# Side-chain changes in a minibinder against molybdopterin synthase sulfur carrier subunit

The target is the molybdopterin synthase sulfur carrier subunit from Actinomycetes.

Target sequence: MTVELRYFAAARAALGRSTETLPVPDGATVRDVVGRLAAATPSAAPVLERCAVLLDGRRAEPSDPVPDGARLDLLPPFAGG

Starting binder sequence: MSEEEKNEIRMRKIFDKATDKYGFSDKRKEFWFEILLELAELPEDMSDEKLEREIKKFVRIVKKIQ

Computed backbone of the complex, before any changes:
């Protein structure tokens, strides 16, 4: 299945892009998706671990399942910019 | 009142002003303000000017996510 990702502020800077379509295993959770991003870009792991995650516009928990084609927005801690 | 409470009042004022013209429901404003508070890891002595700029940046992100 696929997930649509949007990255903001420090997350966008750390990943070097503002959006991404990511293939993930069926049944992936928010934790699984964020973990795949951190594994793919280890230097971004510290900022990714601190992000608030929205799933289709709602505050999500790490254990929440991600539906096929869902949108995740990653918002890092409020920092200068 | 505590410094934490004073900072929340400052952030609420700026956030409400920045969002008033966009017609958010009270529920949506509360949802986003709680996220703003969760993400706000700033020194309590941050200047009003810098805090306003950071909150305006946050509101721009909110508008894009909407």
């Amino acid at each position: 299945m696929t997930v649509e990702l949007r990255y903001f502020a420090a997350a966008r800077a750390a990943l070097g892009r503002s959006t991404e379509t990511l293939p993930v295993p069926d049944g992936a959770t928010v934790r699984d998706v964020v973990g795949r991003l951190a594994a793919a870009t280890p230097s971004a792991a510290p900022v990714l671990e601190r992000c608030a995650v929205l799933l289709d516009g709602r505050r999500a928990e790490p254990s929440d399942p991600v539906p096929d084609g869902a949108r995740l927005d990653l918002l890092p801690p409020f920092a200068g910019g | 009142m505590s410094e934490e409470e004073k900072n929340e009042i400052r952030m609420r004022k700026i956030f409400d002003k920045a969002t008033d013209k966009y017609g958010f429901s009270d529920k949506r404003k509360e949802f986003w303000f709680e996220i703003l508070l969760e993400l706000a890891e700033l020194p309590e002595d941050m200047s009003d000017e810098k805090l306003e700029r950071e909150i305006k940046k946050f509101v721009r992100i909110v508008k894009k996510i909407q």

All structures and binding effects described here are computed predictions, not measurements.

## Arg28 to Tyr, Ala40 to Met, Ile61 to Arg

Introducing these changes sharply lowers predicted affinity relative to the template, the best design so far (here the starting binder). In the template, binder Arg28 grazes target Gly57, binder Ala40 rests on target Phe78, and binder Ile61, in helix 3, lies against target Phe8. The new design cannot be placed reliably. A charge in the nonpolar contact at position 61 is one possible cause.

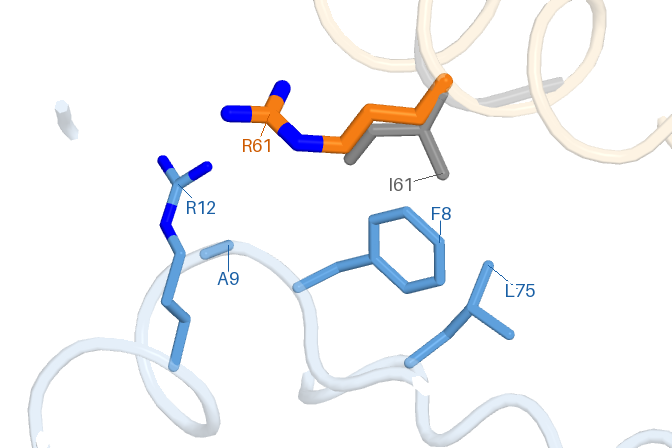
Ile61 to Arg overlaid on the template's pose, with the old side chain gray, the new one orange, and target Phe8, Ala9, Arg12 and Leu75 blue. Throughout, dashed lines are the polar contacts of just the one model drawn; only those that persist from model to model count as bonds in the text.

## Leu39 to Arg, Leu51 to Ile, Lys57 to Gln

In a word, predicted binding with these changes is worse. Binder Leu39, in helix 2, sits among target Ala52, Leu75, Pro77 and Phe78. Arginine keeps the backbone hydrogen bond to target Phe78 and adds one to target Arg50, but loses packing against target Leu75 and Phe78 and brings a like charge near target Arg59. This patch probably prefers a nonpolar group. The two helix 3 positions have little contact either way.

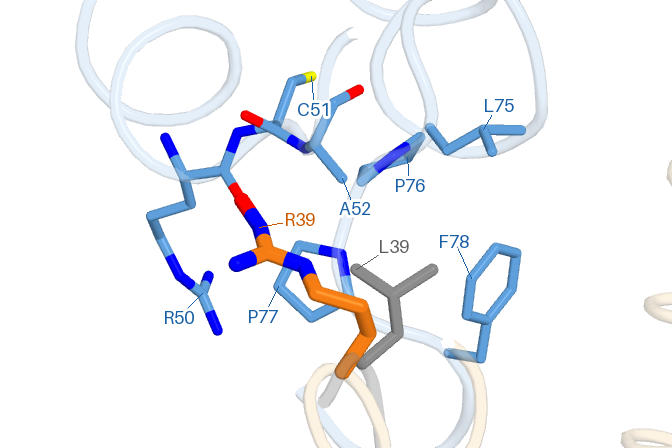
Leu39 to Arg among target Arg50, Ala52, Leu75, Pro77 and Phe78.

## Leu36 to Glu, Glu54 to Leu

With this pair in place, the target is predicted to be engaged far less well than by the template. Binder Leu36 and Glu54 originally meet target Phe78 from helices 2 and 3. No dependable pose emerges, though a carboxylate at position 36 may be a poor replacement for leucine against that ring.

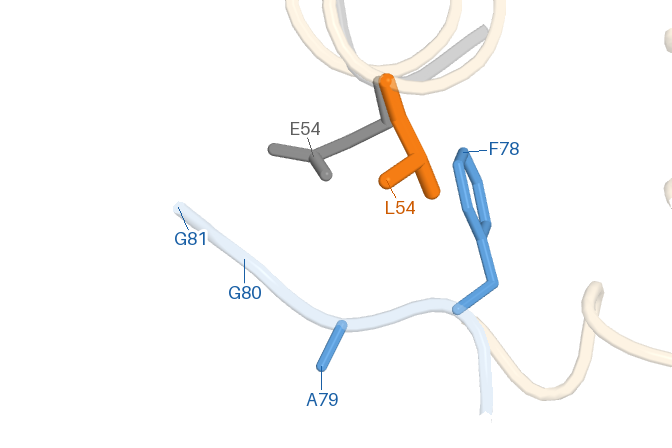
Glu54 to Leu overlaid on the template's pose, beside target Phe78 through Gly81.

## Glu41 to Tyr, Ile61 to Leu, Ile65 to Phe

Judged against the template, these changes diminish predicted binding. Tyr41, in the binder's loop, gives up the salt bridge to target Arg50. Binder Leu61 still meets target Phe8, but binder Phe65 loses target Leu75, and binder Lys64 loses its backbone hydrogen bond to target Arg6. A flat ring may fit position 65 less well than branched isoleucine.

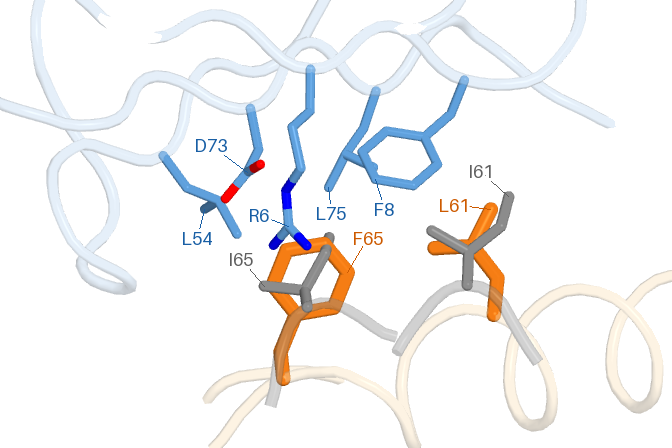
Ile65 to Phe and Ile61 to Leu with target Arg6, Phe8, Leu54, Asp73 and Leu75.

## Leu36 to Phe, Glu54 to Ile, Ile61 to Val

According to the prediction, this design binds about as well as the template, which is retained. Binder Phe36 leaves target Phe78, and binder Ile54 shifts to target Gly80. Binder Val61 keeps target Phe8 and joins binder Phe58 against target Phe78, so new nonpolar packing may offset the losses.

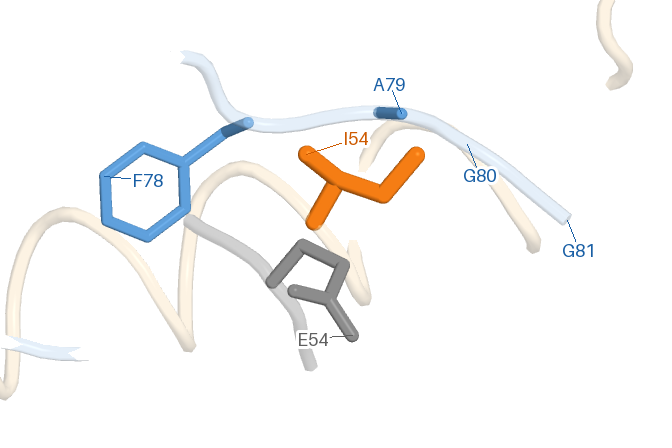
Glu54 to Ile beside target Phe78 through Gly81.

## Leu39 to Ala, Glu41 to Lys, Leu51 to Phe

Assessed with these changes, the binder falls far below the template in predicted binding and has no reliable pose. Alanine removes most of the side chain that filled the patch around target Leu75. Lysine puts a positive charge where binder Glu41 paired with target Arg50. Either could contribute, as could added bulk at binder position 51, which only brushed target Phe78.

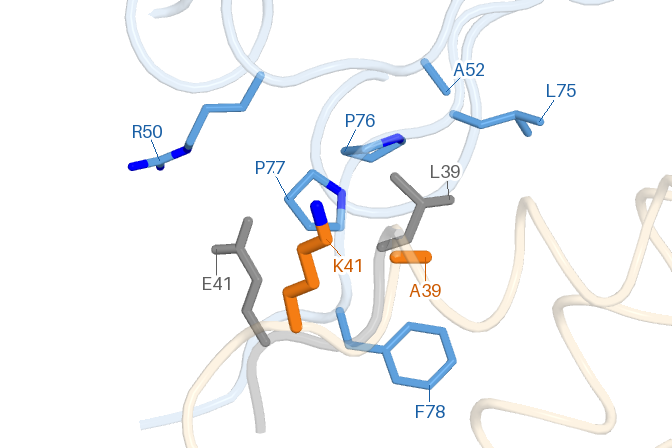
Leu39 to Ala and Glu41 to Lys with target Arg50, Ala52, Leu75, Pro77 and Phe78.

## Ile61 to Trp, Ile65 to Asp

Introducing this pair into helix 3 lowers predicted affinity. Binder Trp61 spreads across target Arg6, Phe8, Asp73 and Leu75. Binder Asp65 forms salt bridges with target Arg6 and Arg71, but abandons target Phe8, Leu54 and Leu75 and approaches the negative charge of target Asp73. The new contacts apparently do not repay the lost hydrophobic packing.

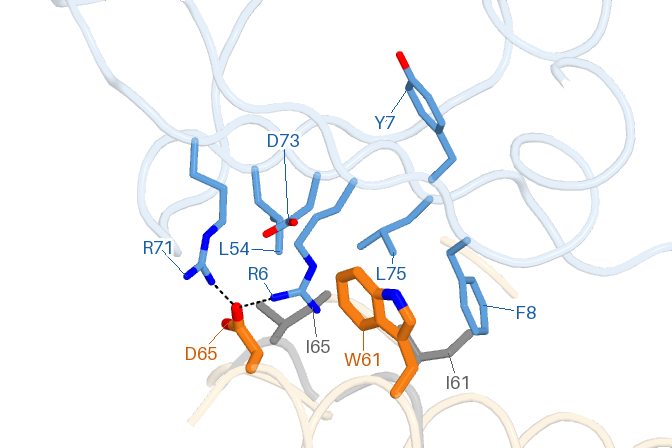
Ile65 to Asp and Ile61 to Trp with target Arg6, Phe8, Arg71, Asp73 and Leu75.

## Leu39 to Ser, Glu41 to Arg

The one-word prediction for these changes is worse. Binder Ser39 hydrogen bonds to the backbone of target Phe78 but does not reach target Ala52 or Leu75. Binder Arg41 loses the salt bridge to target Arg50 while gaining a backbone bond to target Ala79. Small, polar serine probably leaves the leucine's site underfilled.

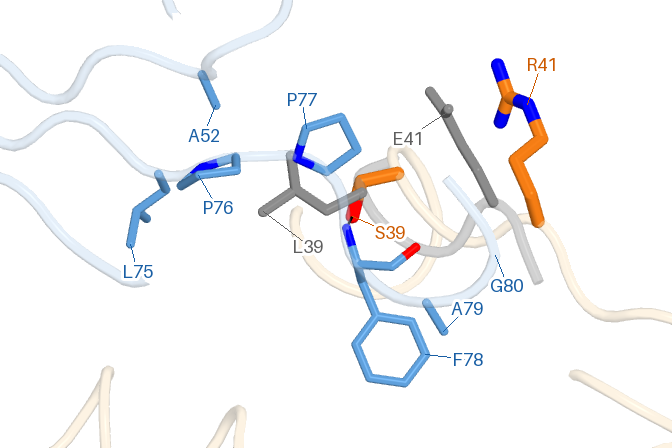
Leu39 to Ser and Glu41 to Arg with target Ala52 and Leu75 through Gly80.

## Glu38 to Trp, Glu54 to Leu

With these changes in place, modelled engagement of the target is weaker than the template's. Binder Trp38, in helix 2, lies against target Ala52 and Arg59, replacing a salt bridge to that arginine. Binder Leu54 preserves contact with target Phe78, making the lost charge pair the likelier cause.

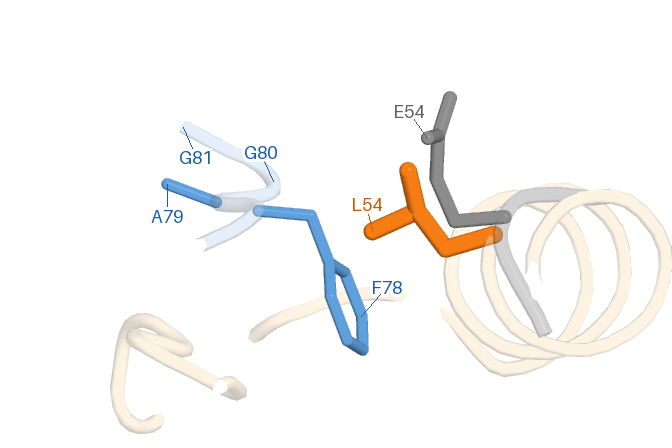
Glu54 to Leu beside target Phe78 through Gly81.

## Glu30 to Asp, Lys50 to Val, Glu54 to Asn

Compared with the template, these changes improve predicted binding, and all three are carried forward. Binder Asn54 stays on target Phe78, binder Val50 grazes target Gly81, and binder Asp30 makes no lasting contact. Binder Leu42, Met46 and Phe58 gain packing against target Ala79, Gly80 and Phe78, respectively. Removing two long, charged side chains from helix 3 may let the target's C-terminal tail settle closer.

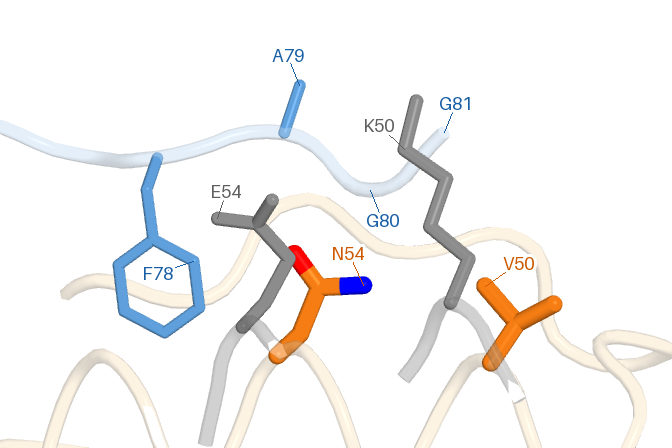
Glu54 to Asn and Lys50 to Val beside target Phe78 through Gly81.

## Asp45 to Lys, Val62 to Ala

The design with this pair is predicted to bind better than the template, and replaces it. In the binder's loop, Asp45 had no stable contact, whereas Lys45 lies along target Gly80 and Gly81. Binder Glu41 gains a backbone hydrogen bond to target Gly80, although binder Leu39 and Leu42 lose some tail contacts. Lysine may suit the tail's terminal carboxylate better than aspartate does. Binder position 62 stays off the interface.

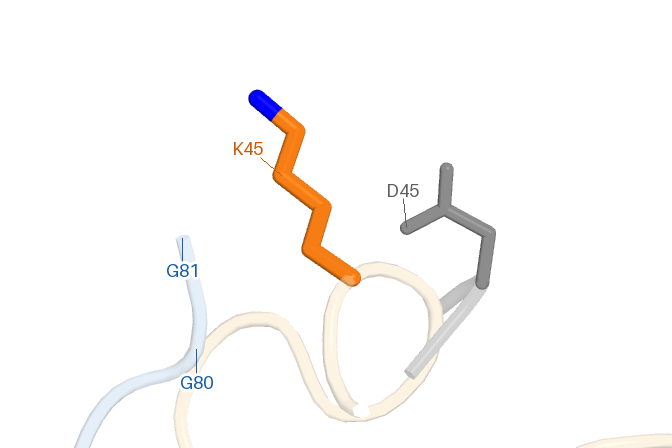
Asp45 to Lys beside target Gly80 and Gly81, with the old binder overlaid on the new pose.

## Leu36 to Gln, Glu38 to Arg, Ile65 to Val

With these changes assessed, the binder greatly underperforms the template in predicted binding, and its placement is uncertain. Binder Gln36 makes a contact with target Phe78 polar, binder Arg38 reverses the charge facing target Arg59, and binder Val65 offers less surface to target Phe8 and Leu54. Each is a plausible cost.

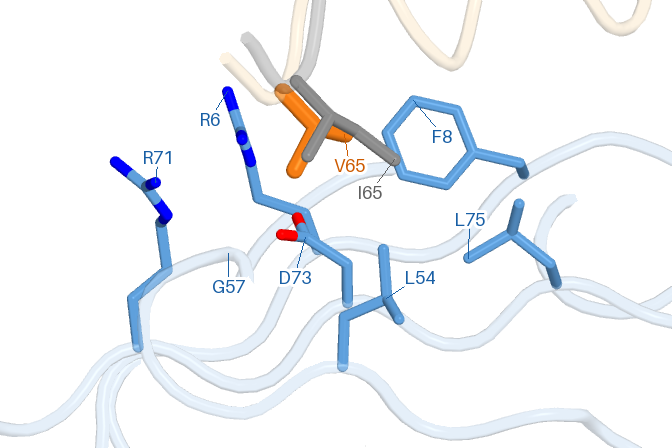
Ile65 to Val overlaid on the template's pose, with target Phe8, Leu54, Asp73 and Leu75.

## Asn54 to Tyr, Lys64 to Gln

Introducing these changes greatly lowers predicted affinity. Binder Tyr54 covers target Phe78 through Gly80 and hydrogen bonds to the backbone of target Ala79, while binder Gln64 meets target Phe8. However, binder Lys45 leaves the tail and binder Glu41 loses its bond to target Gly80. The tyrosine may draw the tail away from the binder's loop.

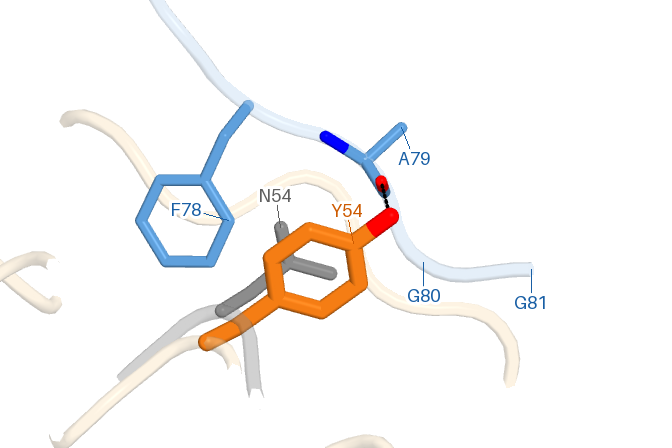
Asn54 to Tyr beside target Phe78 through Gly81.

## Glu38 to Gln, Ala40 to Leu, Met46 to Ile

Summed up briefly, predicted binding with these changes is much worse. Binder Gln38 reduces the salt bridge with target Arg59 to a hydrogen bond. Binder Leu40 keeps target Phe78, but binder Leu36 loses it. Binder Met46 lay along target Phe78 through Gly80, whereas isoleucine only skims target Gly80. Weaker charge pairing and a looser hold on the tail probably both matter.

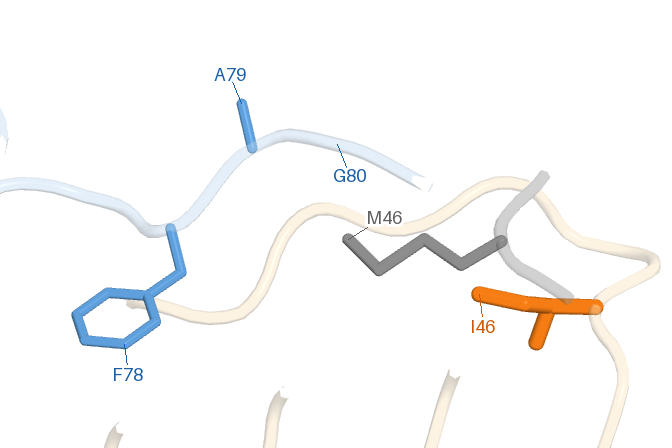
Met46 to Ile beside target Phe78, Ala79 and Gly80.

## Ala40 to Trp, Lys45 to His, Phe58 to Leu

With these changes in place, the target is expected to be engaged much more weakly than by the template. Binder Trp40 and Leu58 both touch target Phe78, but binder His45 has no lasting contact, binder Met46 loses target Phe78 and Ala79, and binder Glu41 loses its bond to target Gly80. Bulk at position 40 may displace the tail.

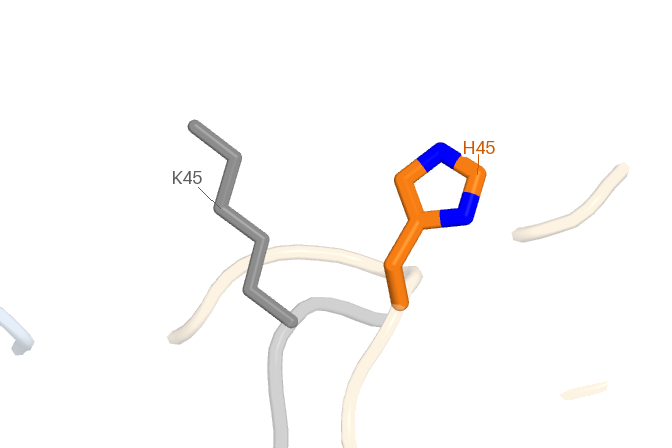
Lys45 to His, with the old binder overlaid on the new pose and no target residue near enough to draw.

## Leu39 to Val, Leu42 to Ile, Phe58 to Trp

Judged against the template, these changes severely diminish predicted binding. Binder Val39 keeps its backbone bond to target Phe78 and packs against that residue, but loses target Ala52, Leu75 and Pro77, suggesting that valine is too short. Binder Trp58 now presses on target Leu75, which binder Ile65 loses. Binder position 42 still only grazes target Gly80.

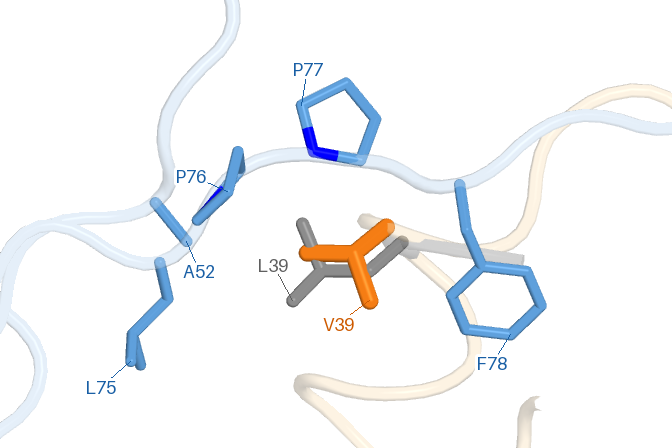
Leu39 to Val with target Ala52 and Leu75 through Phe78.

## Asp20 to Glu, Lys64 to Trp

According to the prediction, this design binds better than the template, and both changes are kept. Binder Lys64, in helix 3, scarcely reached target Arg6 and Phe8, whereas tryptophan lies against both. An indole suits aromatic and guanidinium neighbors, and this probably outweighs losses elsewhere, including that between binder Lys45 and target Gly81. Binder position 20, in helix 1, stays off the interface.

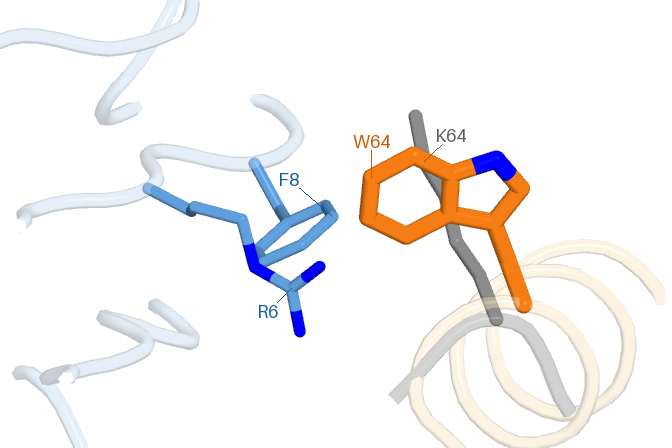
Lys64 to Trp beside target Arg6 and Phe8.

## Arg28 to Lys, Glu41 to Leu

Assessed with this pair, the binder performs much like the template in predicted binding, and the template stands. Binder Lys28 loses a marginal contact with target Gly57. Binder Leu41 gives up the salt bridge to target Arg50 but retains packing against target Pro77 and Ala79 and a backbone bond to target Phe78. That salt bridge therefore appears dispensable here.

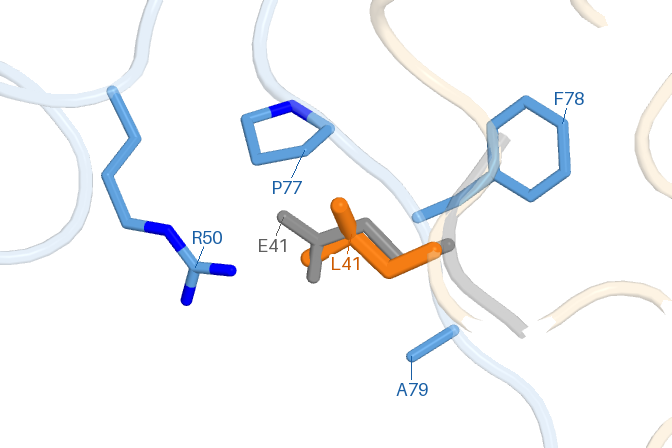
Glu41 to Leu with target Arg50, Pro77, Phe78 and Ala79.

## The final design and the target's preferences

The best design carries Asp20 to Glu, Glu30 to Asp, Asp45 to Lys, Lys50 to Val, Glu54 to Asn, Val62 to Ala and Lys64 to Trp. It is predicted to bind far better than the starting binder, with a confidently modelled interface.

Final binder sequence: MSEEEKNEIRMRKIFDKATEKYGFSDKRKDFWFEILLELAELPEKMSDEVLERNIKKFVRIAKWIQ

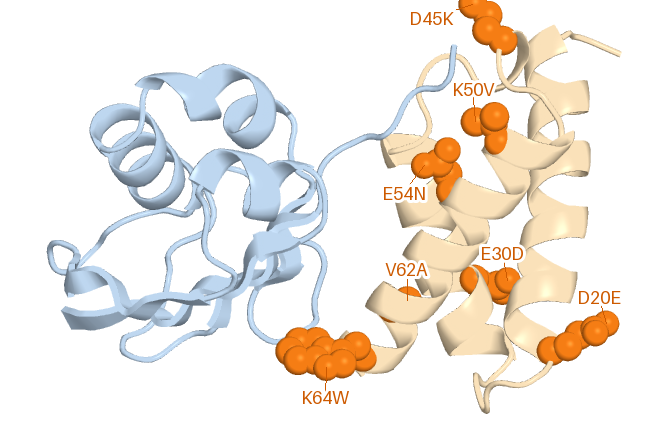
The final complex, with the target pale blue, the binder pale orange and side chains that differ from the start as orange spheres.

The predictions favor nonpolar coverage of the target's strands: binder Leu39 on target Ala52 and Leu75, binder Ile65 on target Phe8, Leu54 and Leu75, a branched aliphatic residue at binder position 61, and binder Trp64 against target Arg6 and Phe8. They also favor cradling the target's tail with binder Leu36, a small Ala40, Lys45, a flexible Met46 and a compact Asn54, supported by backbone hydrogen bonds to target Phe78. Binder Glu38 is best kept opposite target Arg59, whereas binder position 41 accepts glutamate or leucine.

The predictions disfavor shorter or polar residues at binder positions 39 and 65, loss of the acid at 38, bulk at 40, and a large ring at 54. Because every design combines changes, these preferences for individual positions remain inferences.